# Designing a minibinder against a DUF4399 domain

The surface in question belongs to a DUF4399 domain-containing protein from Leptolyngbyaceae. It consists of an exposed strand edge near the C-terminus, a neighbouring hydrophobic patch and a few flanking acidic side chains. A 94-residue minibinder covers it.

Target sequence: MLMVPAGQPVPEITVDIFPDPVNGWNLQVQTANWTFAPEAVNTASNLTEGHGHLYINGEQVTRIYGEWYHLPSLPPGEHVVTVGLNANGHEMLMYEGEPIEASVTVIVPDTAANM

Starting binder sequence: GPPNGAYPPGSLEGEKLLESLYPYRVDVVVVQNDGKVRRYPIRAKTKRVARKAMEKIRDLARSGDPKFLDYFKSPEGLLELLRDVKDDIVIEQR

Predicted complex (target, then binder):
Amino acid sequence: MLMVPAGQPVPEITVDIFPDPVNGWNLQVQTANWTFAPEAVNTASNLTEGHGHLYINGEQVTRIYGEWYHLPSLPPGEHVVTVGLNANGHEMLMYEGEPIEASVTVIVPDTAANM
Amino acid sequence: GPPNGAYPPGSLEGEKLLESLYPYRVDVVVVQNDGKVRRYPIRAKTKRVARKAMEKIRDLARSGDPKFLDYFKSPEGLLELLRDVKDDIVIEQR
Repeated sequence: MLMVPAGQPVPEITVDIFPDPVNGWNLQVQTANWTFAPEAVNTASNLTEGHGHLYINGEQVTRIYGEWYHLPSLPPGEHVVTVGLNANGHEMLMYEGEPIEASVTVIVPDTAANM
Repeated sequence: GPPNGAYPPGSLEGEKLLESLYPYRVDVVVVQNDGKVRRYPIRAKTKRVARKAMEKIRDLARSGDPKFLDYFKSPEGLLELLRDVKDDIVIEQR
């Protein structure tokens, strides 16, 4: 993990999710003080650029390199969708002892299974 | 002086105050029986309150309570579900 020190701009992230008109969901990832840098992945880390890690219920699904990502349909149940900021070396960014991440919880009840 | 000692809803000043008082987001998106999707951006005063709110919602969803979706028909219903922490959260309408 990499700690962002106090007294400098701290990367920020928000996550929103929207139903796709045809199928699945469209995940919107917005950031401040951060640059997604897919070209620099696996190179030396710094505190201002990198990628996102997408988790669903704590299980890593993929990397995020941009504002929009399409998810397929979600089965019935509760899904905690989390995106955390990671440096180019894949270290989780931390501020004041906490990961720099955002989450949205999506609840698909059993009665909506036919959707 | 002006008649409002508080900022108008949706103003830039009101949103900055809200973010400073309730910095932790707990966003919930619920699919209703008719296929409509309801979104509830929730802000909390502390990380512990945000975690409590999320856990209460998930526990209710897992309980099989037939009234689960009724709590998500309005912000007022959701506040009733979350009444133990209602003074420490705000539900934003989008």

The binder's first strand pairs with the target backbone at T105 and I107. Its second strand lies over target I17, F18, P19 and W25, while its second and third helices reach target E78, V80, E98, I107 and P109.

All structures and binding effects here are a prediction model's presumably reasonable guesses, and none is measured. Each round changes the best design so far and is compared with it.

## Round 1: V37->N and R39->T

What do two small polar residues do in the binder's second strand? The predicted effect is strongly negative. V37 rests on target P19 and W25, while R39 forms a salt bridge with target D16, hydrogen-bonds to the I17 backbone and lies against F18. The variant cannot be placed reliably, so its contacts are unknown.

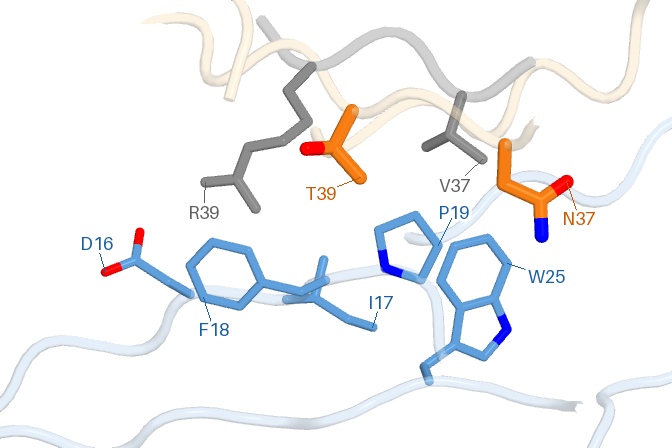
V37->N and R39->T near target D16, I17, F18, P19 and W25, with old side chains gray, new ones orange and target residues blue. Each close-up shows one of several predicted models, with close polar atoms joined by dashes; only those that persist from model to model count as bonds in the text.

## Round 2: G35->Q and R39->A

And if that strand gains a glutamine and trades its arginine for alanine? The variant is far inferior by the score. Binder G35 only grazes target M115, and alanine is too short to reproduce the contacts of R39. Again the binding position is uncertain.

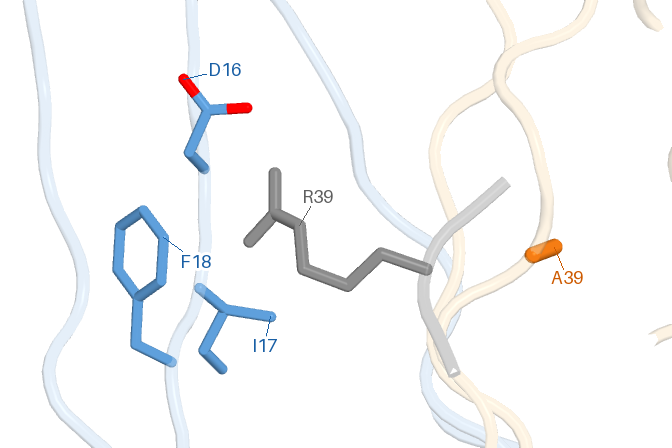
R39->A, overlaid on the earlier design's pose, near target D16, I17 and F18.

## Round 3: D27->P

How does proline fare in the first strand? This is expected to be a much stronger binder, and P27 is carried forward. Binder D27 sits close to target D16, another negative charge. Proline keeps the backbone hydrogen bond with target T105 and the contact with V104, and adds S103. Relief of charge repulsion probably contributes, even though binder R25 loses its salt bridge to target D16.

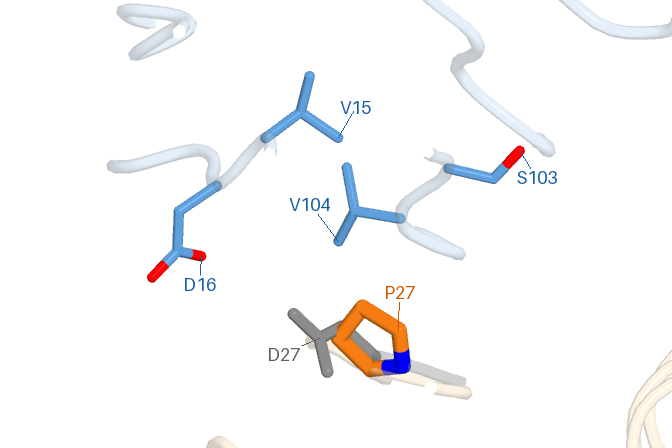
D27->P beside target V15, D16, S103 and V104.

## Round 4: R39->V and I57->L

What follows from valine in the second strand and leucine in the second helix? The predicted effect is large and negative. V39 keeps none of the arginine's contacts with target D16, I17 and F18. Position 57 merely swaps a faint touch on target I107 for one on E78, making the lost arginine the likelier cause.

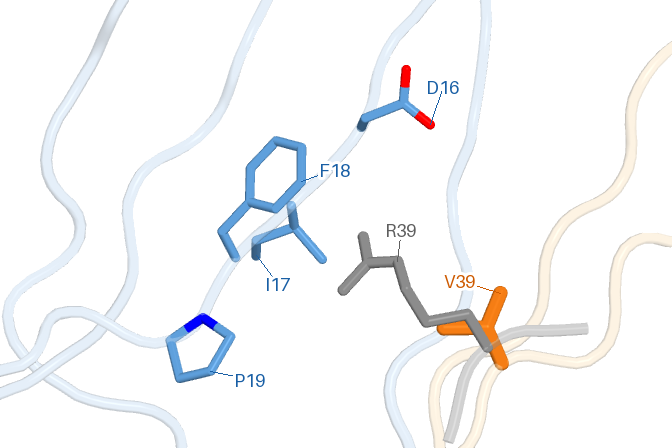
R39->V near target D16, I17, F18 and P19.

## Round 5: V28->Q and R39->A

What if alanine at 39 comes with glutamine in the first strand? A much weaker binder is expected. Binder V28 lies against target T105, and R39 holds the stretch from target D16 to F18. With both replaced, no dependable arrangement emerges.

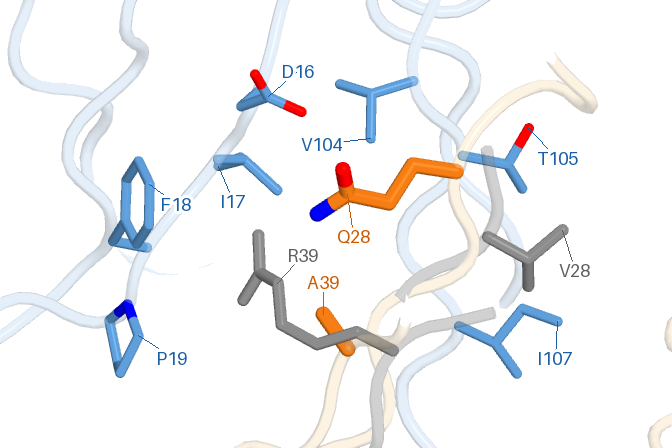
V28->Q and R39->A near target D16, I17, F18, T105 and I107.

## Round 6: V31->W and R58->N

How do tryptophan in the first strand and asparagine in the second helix perform? By the score, the pair is far inferior. Binder V31 nestles among target W25, P109 and M115, and R58 leans on target E78. Tryptophan may crowd the valine's site, but the variant's placement is too uncertain to show this.

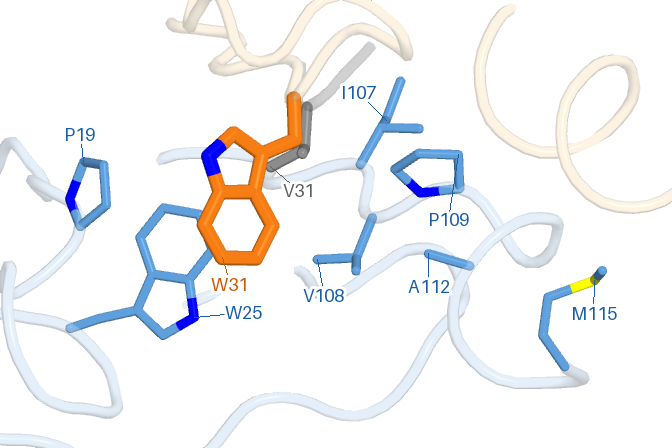
V31->W among target W25, I107, P109 and M115.

## Round 7: V31->T

What about threonine, which has nearly the shape of valine? The predicted effect is sharply negative. Binder T31 keeps the backbone pairing with target I107, adds another hydrogen bond to that backbone and still meets W25, but loses P109 and M115. This single change suggests that nonpolar contact is worth more here than an extra hydrogen bond.

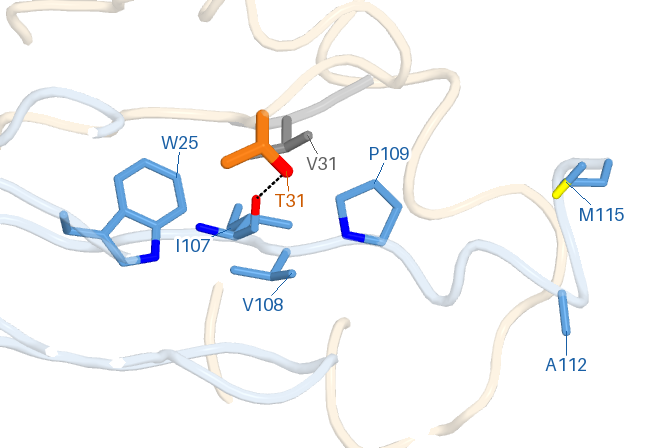
V31->T beside target W25, I107, P109 and M115.

## Round 8: P41->V and A61->R

What comes of valine in the second strand and arginine in the second helix? The pair is superior by the score, and both changes are kept. Binder A61 touches target E78, whereas R61 reaches G77, the V108 backbone and D110, with which it forms a salt bridge. A long positive side chain plausibly suits this acidic area. Position 41 has no lasting target contact either way, though it could act through the fold.

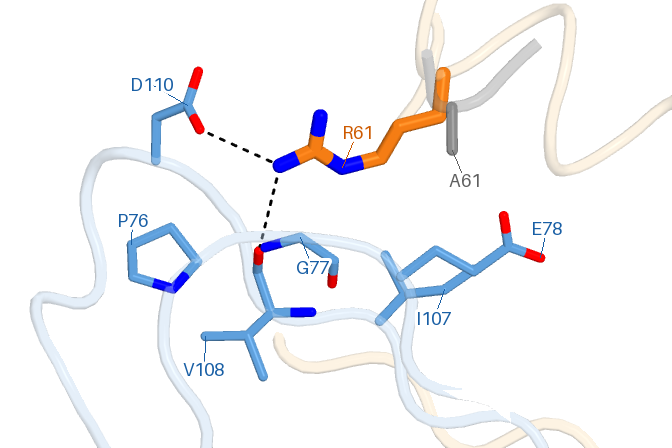
A61->R near target G77, E78, V108 and D110.

## Round 9: V31->Y and R39->Y

How does a tyrosine in each strand work out? The variant is expected to be a far weaker binder. It replaces the compact valine next to target W25 and the arginine paired with target D16. The model finds no trustworthy position for it, and the two effects cannot be separated.

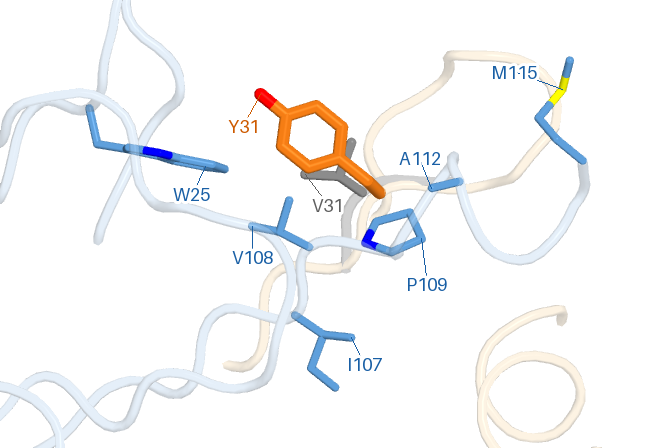
V31->Y near target W25, I107, P109 and M115.

## Round 10: N33->M

What does methionine do in the loop between the strands? The predicted effect is negative. Binder N33 hydrogen-bonds to target T111, which M33 can only lie against. Binder R61 also loses its bonds to target V108 and D110. Added packing by binder V31 and V37 apparently fails to repay these polar losses.

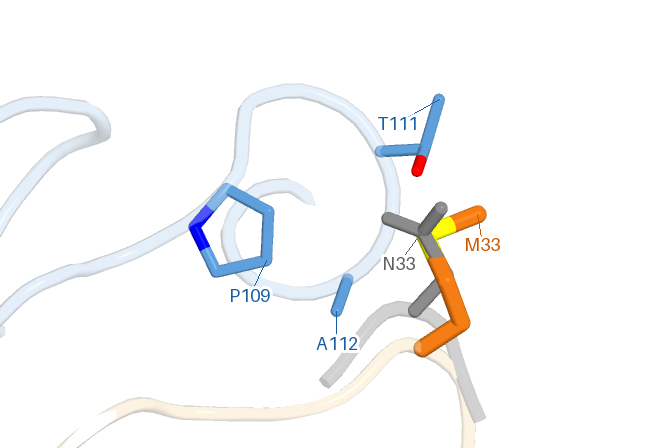
N33->M beside target P109, T111 and A112.

## Round 11: V37->D and R39->Q

What happens with aspartate and glutamine in the second strand? This design is far inferior by the score. Binder D37 gives up the valine's contact with target P19 and only brushes W25, while Q39 scarcely reaches target I17. The whole binder shifts. A charge beside hydrophobic rings and the missing arginine may both be responsible.

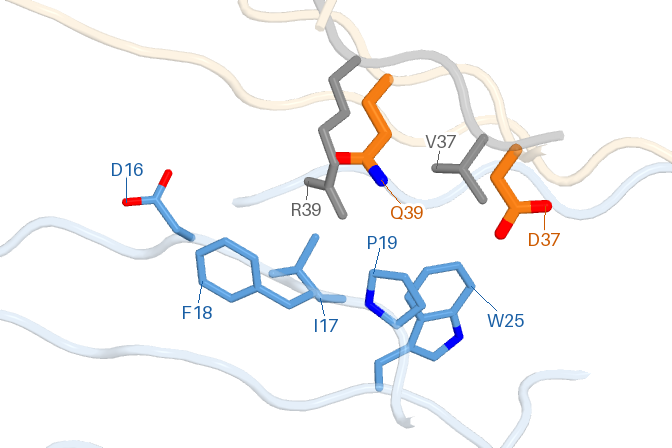
V37->D and R39->Q near target D16, I17, F18, P19 and W25.

## Round 12: V29->I and K47->S

What about isoleucine in the first strand with serine in the second helix? A much weaker binder is predicted. Binder I29 retains the strand pairing and the contact with target I17, and adds V104 and V106. S47, however, cannot replace the lysine's salt bridge to target E98, and binder R61 loses target G77 and V108. Either the extra bulk or the lost charge could matter.

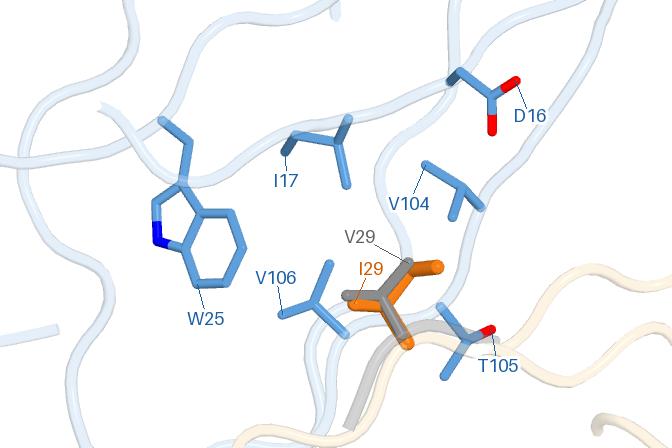
V29->I among target I17, W25, V104 and V106.

## Round 13: V29->L and I57->K

And leucine at 29 with lysine in the second helix? The predicted effect is heavily negative. Binder L29 adds target W25 to its contact with I17, and K57 meets target T105 where isoleucine only skimmed I107. Binder P27 and R61 lose some packing, but the contacts do not explain so large a drop.

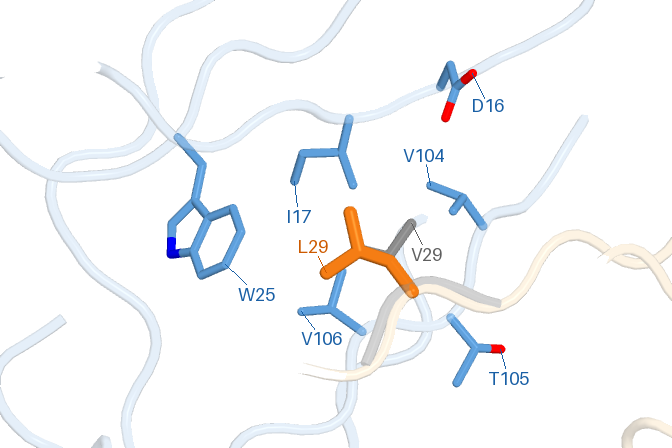
V29->L among target I17, W25, V104 and V106.

## Round 14: F68->V and F72->I

How do aliphatic side chains compare with aromatic ones in the third helix? They prove far inferior by the score. Both binder phenylalanines press against target I107. I72 still reaches it, but V68 does not. The rings probably cover this hydrophobic residue better and may also support the binder's core.

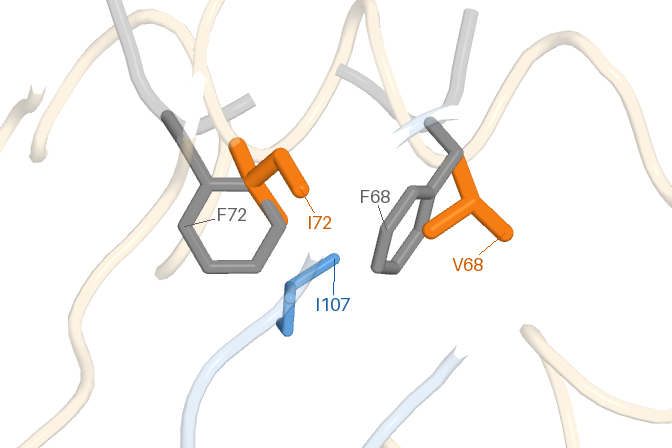
F68->V and F72->I beside target I107.

## Round 15: P8->Q and M54->L

What results from glutamine in an early loop and leucine in the second helix? The variant is expected to be a stronger binder and becomes the best design so far. Position 8 has no stable target contact before or after. Binder M54 lies on target V80, whereas L54 settles against T105 in the paired strand.

Binder V31 gains target V108, V37 gains W25, and R25 takes over the D16 salt bridge from R39, while R61 loses target G77 and V108. Snugger hydrophobic packing is a plausible reason, but neither change is tested alone.

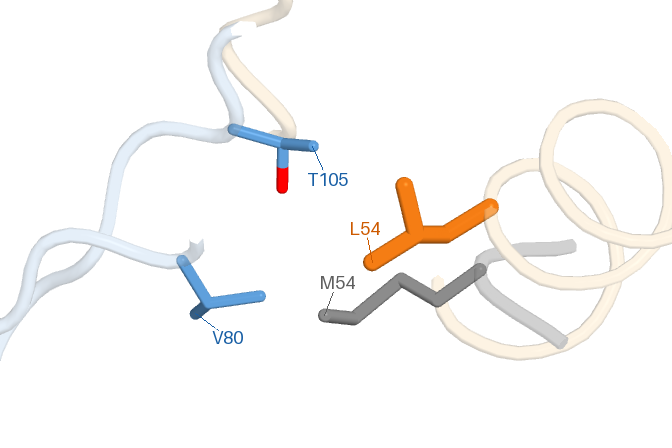
M54->L near target V80 and T105.

## Round 16: V31->I and V37->M

What if both valines grow slightly and stay nonpolar? The predicted effect is large and negative. Binder M37 keeps the contacts with target P19 and W25, but I31 loses target V108 and M115. Binder V29 also parts from target W25. The fit around this tryptophan seems to leave little room for more bulk.

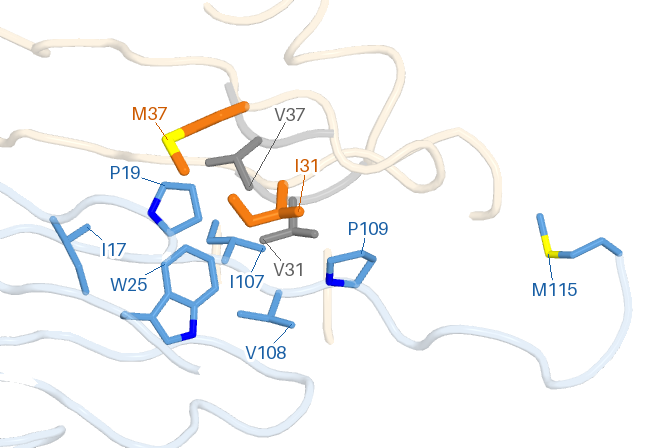
V31->I and V37->M near target P19, W25, V108, P109 and M115.

## Round 17: V31->Y and N33->H

How do rings at the end of the first strand and in the next loop fare? By the score, the variant is far inferior. Binder Y31 keeps target W25 and P109 but loses V108 and M115. H33 trades the hydrogen bond to target T111 for one to the D110 backbone. Binder V29 and V37 both leave target W25, which suggests disturbed packing.

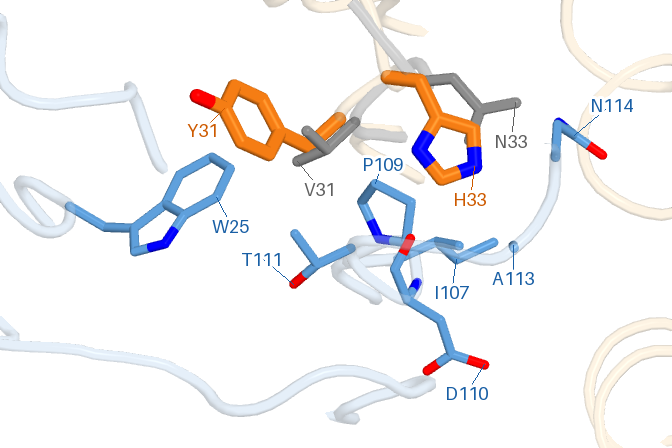
V31->Y and N33->H near target W25, P109, D110 and T111.

## Round 18: V28->I and R58->K

What do two conservative swaps achieve? The predicted effect is about neutral, and neither is kept. Binder I28, like the valine, only skims the target strand. K58 still lies against target E78 but loses the arginine's salt bridge. Binder R61 gains contact with E78, perhaps compensating.

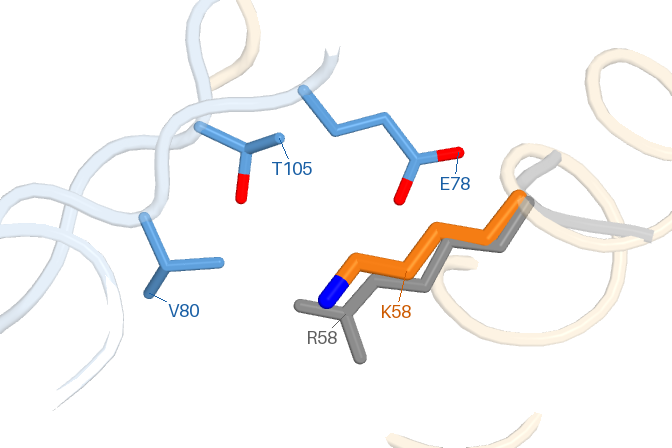
R58->K near target E78, V80 and T105.

## Round 19: R25->E and L69->W

What about a reversed charge in the first strand and tryptophan in the third helix? The pair is roughly equal by the score and is not carried forward. Binder E25 loses the salt bridge to target D16, which R39 picks up again. W69 adds target I107 to the leucine's contact with P109. Both changes may be tolerated, or their effects may cancel.

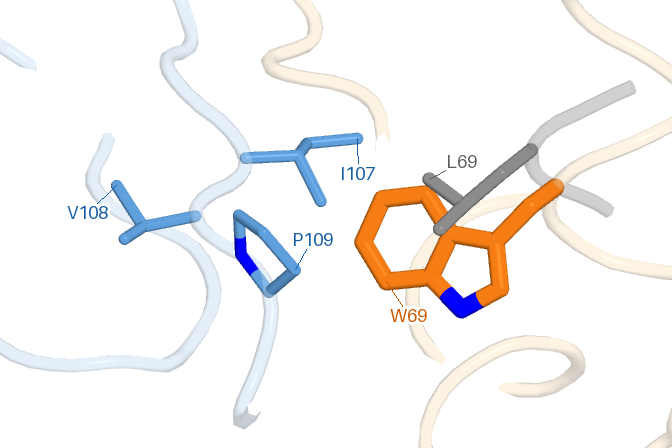
L69->W beside target I107, V108 and P109.

## The resulting design

The best design overall comes from round 15 and carries P8->Q, D27->P, P41->V, M54->L and A61->R. It is far superior to the start by the score, and its interface is predicted with confidence.

Final binder sequence: GPPNGAYQPGSLEGEKLLESLYPYRVPVVVVQNDGKVRRYVIRAKTKRVARKALEKIRDLRRSGDPKFLDYFKSPEGLLELLRDVKDDIVIEQR

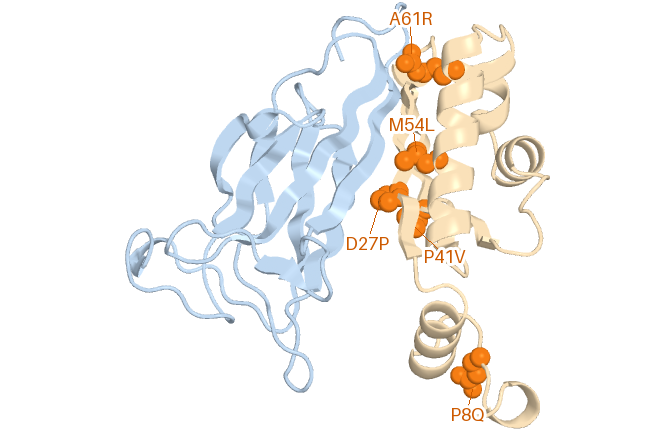
The whole final complex, with the target pale blue, the binder pale orange and the side chains that differ from the start as orange spheres.

## What this target wants from a binder

The predictions favor a strand at binder positions 27 to 31 that pairs with target T105 and I107. Proline suits position 27, where aspartate faces the like charge of target D16. Compact valines suit 29, 31 and 37 around target W25. Every larger or more polar replacement there comes with a large predicted loss, though only V31->T is tested alone.

Arginine is favored at binder position 39. All variants lacking it are far inferior by the score, although each carries a second change. Its grip on target F18 and the I17 backbone may matter most, since R25 supplies the D16 salt bridge in the final design. At binder position 33, asparagine is favored over methionine for its hydrogen bond to target T111.

From the helices, the predictions favor leucine at 54 against target T105, phenylalanines at 68 and 72 near I107, and a hydrophobic residue at 69 on P109. Positive side chains complement the target's acids: binder K47 pairs with E98, and R58, R61 and R62 end up around E78. The things to avoid are bulk or polarity around target W25, an aspartate at binder position 27, and the loss of binder R39.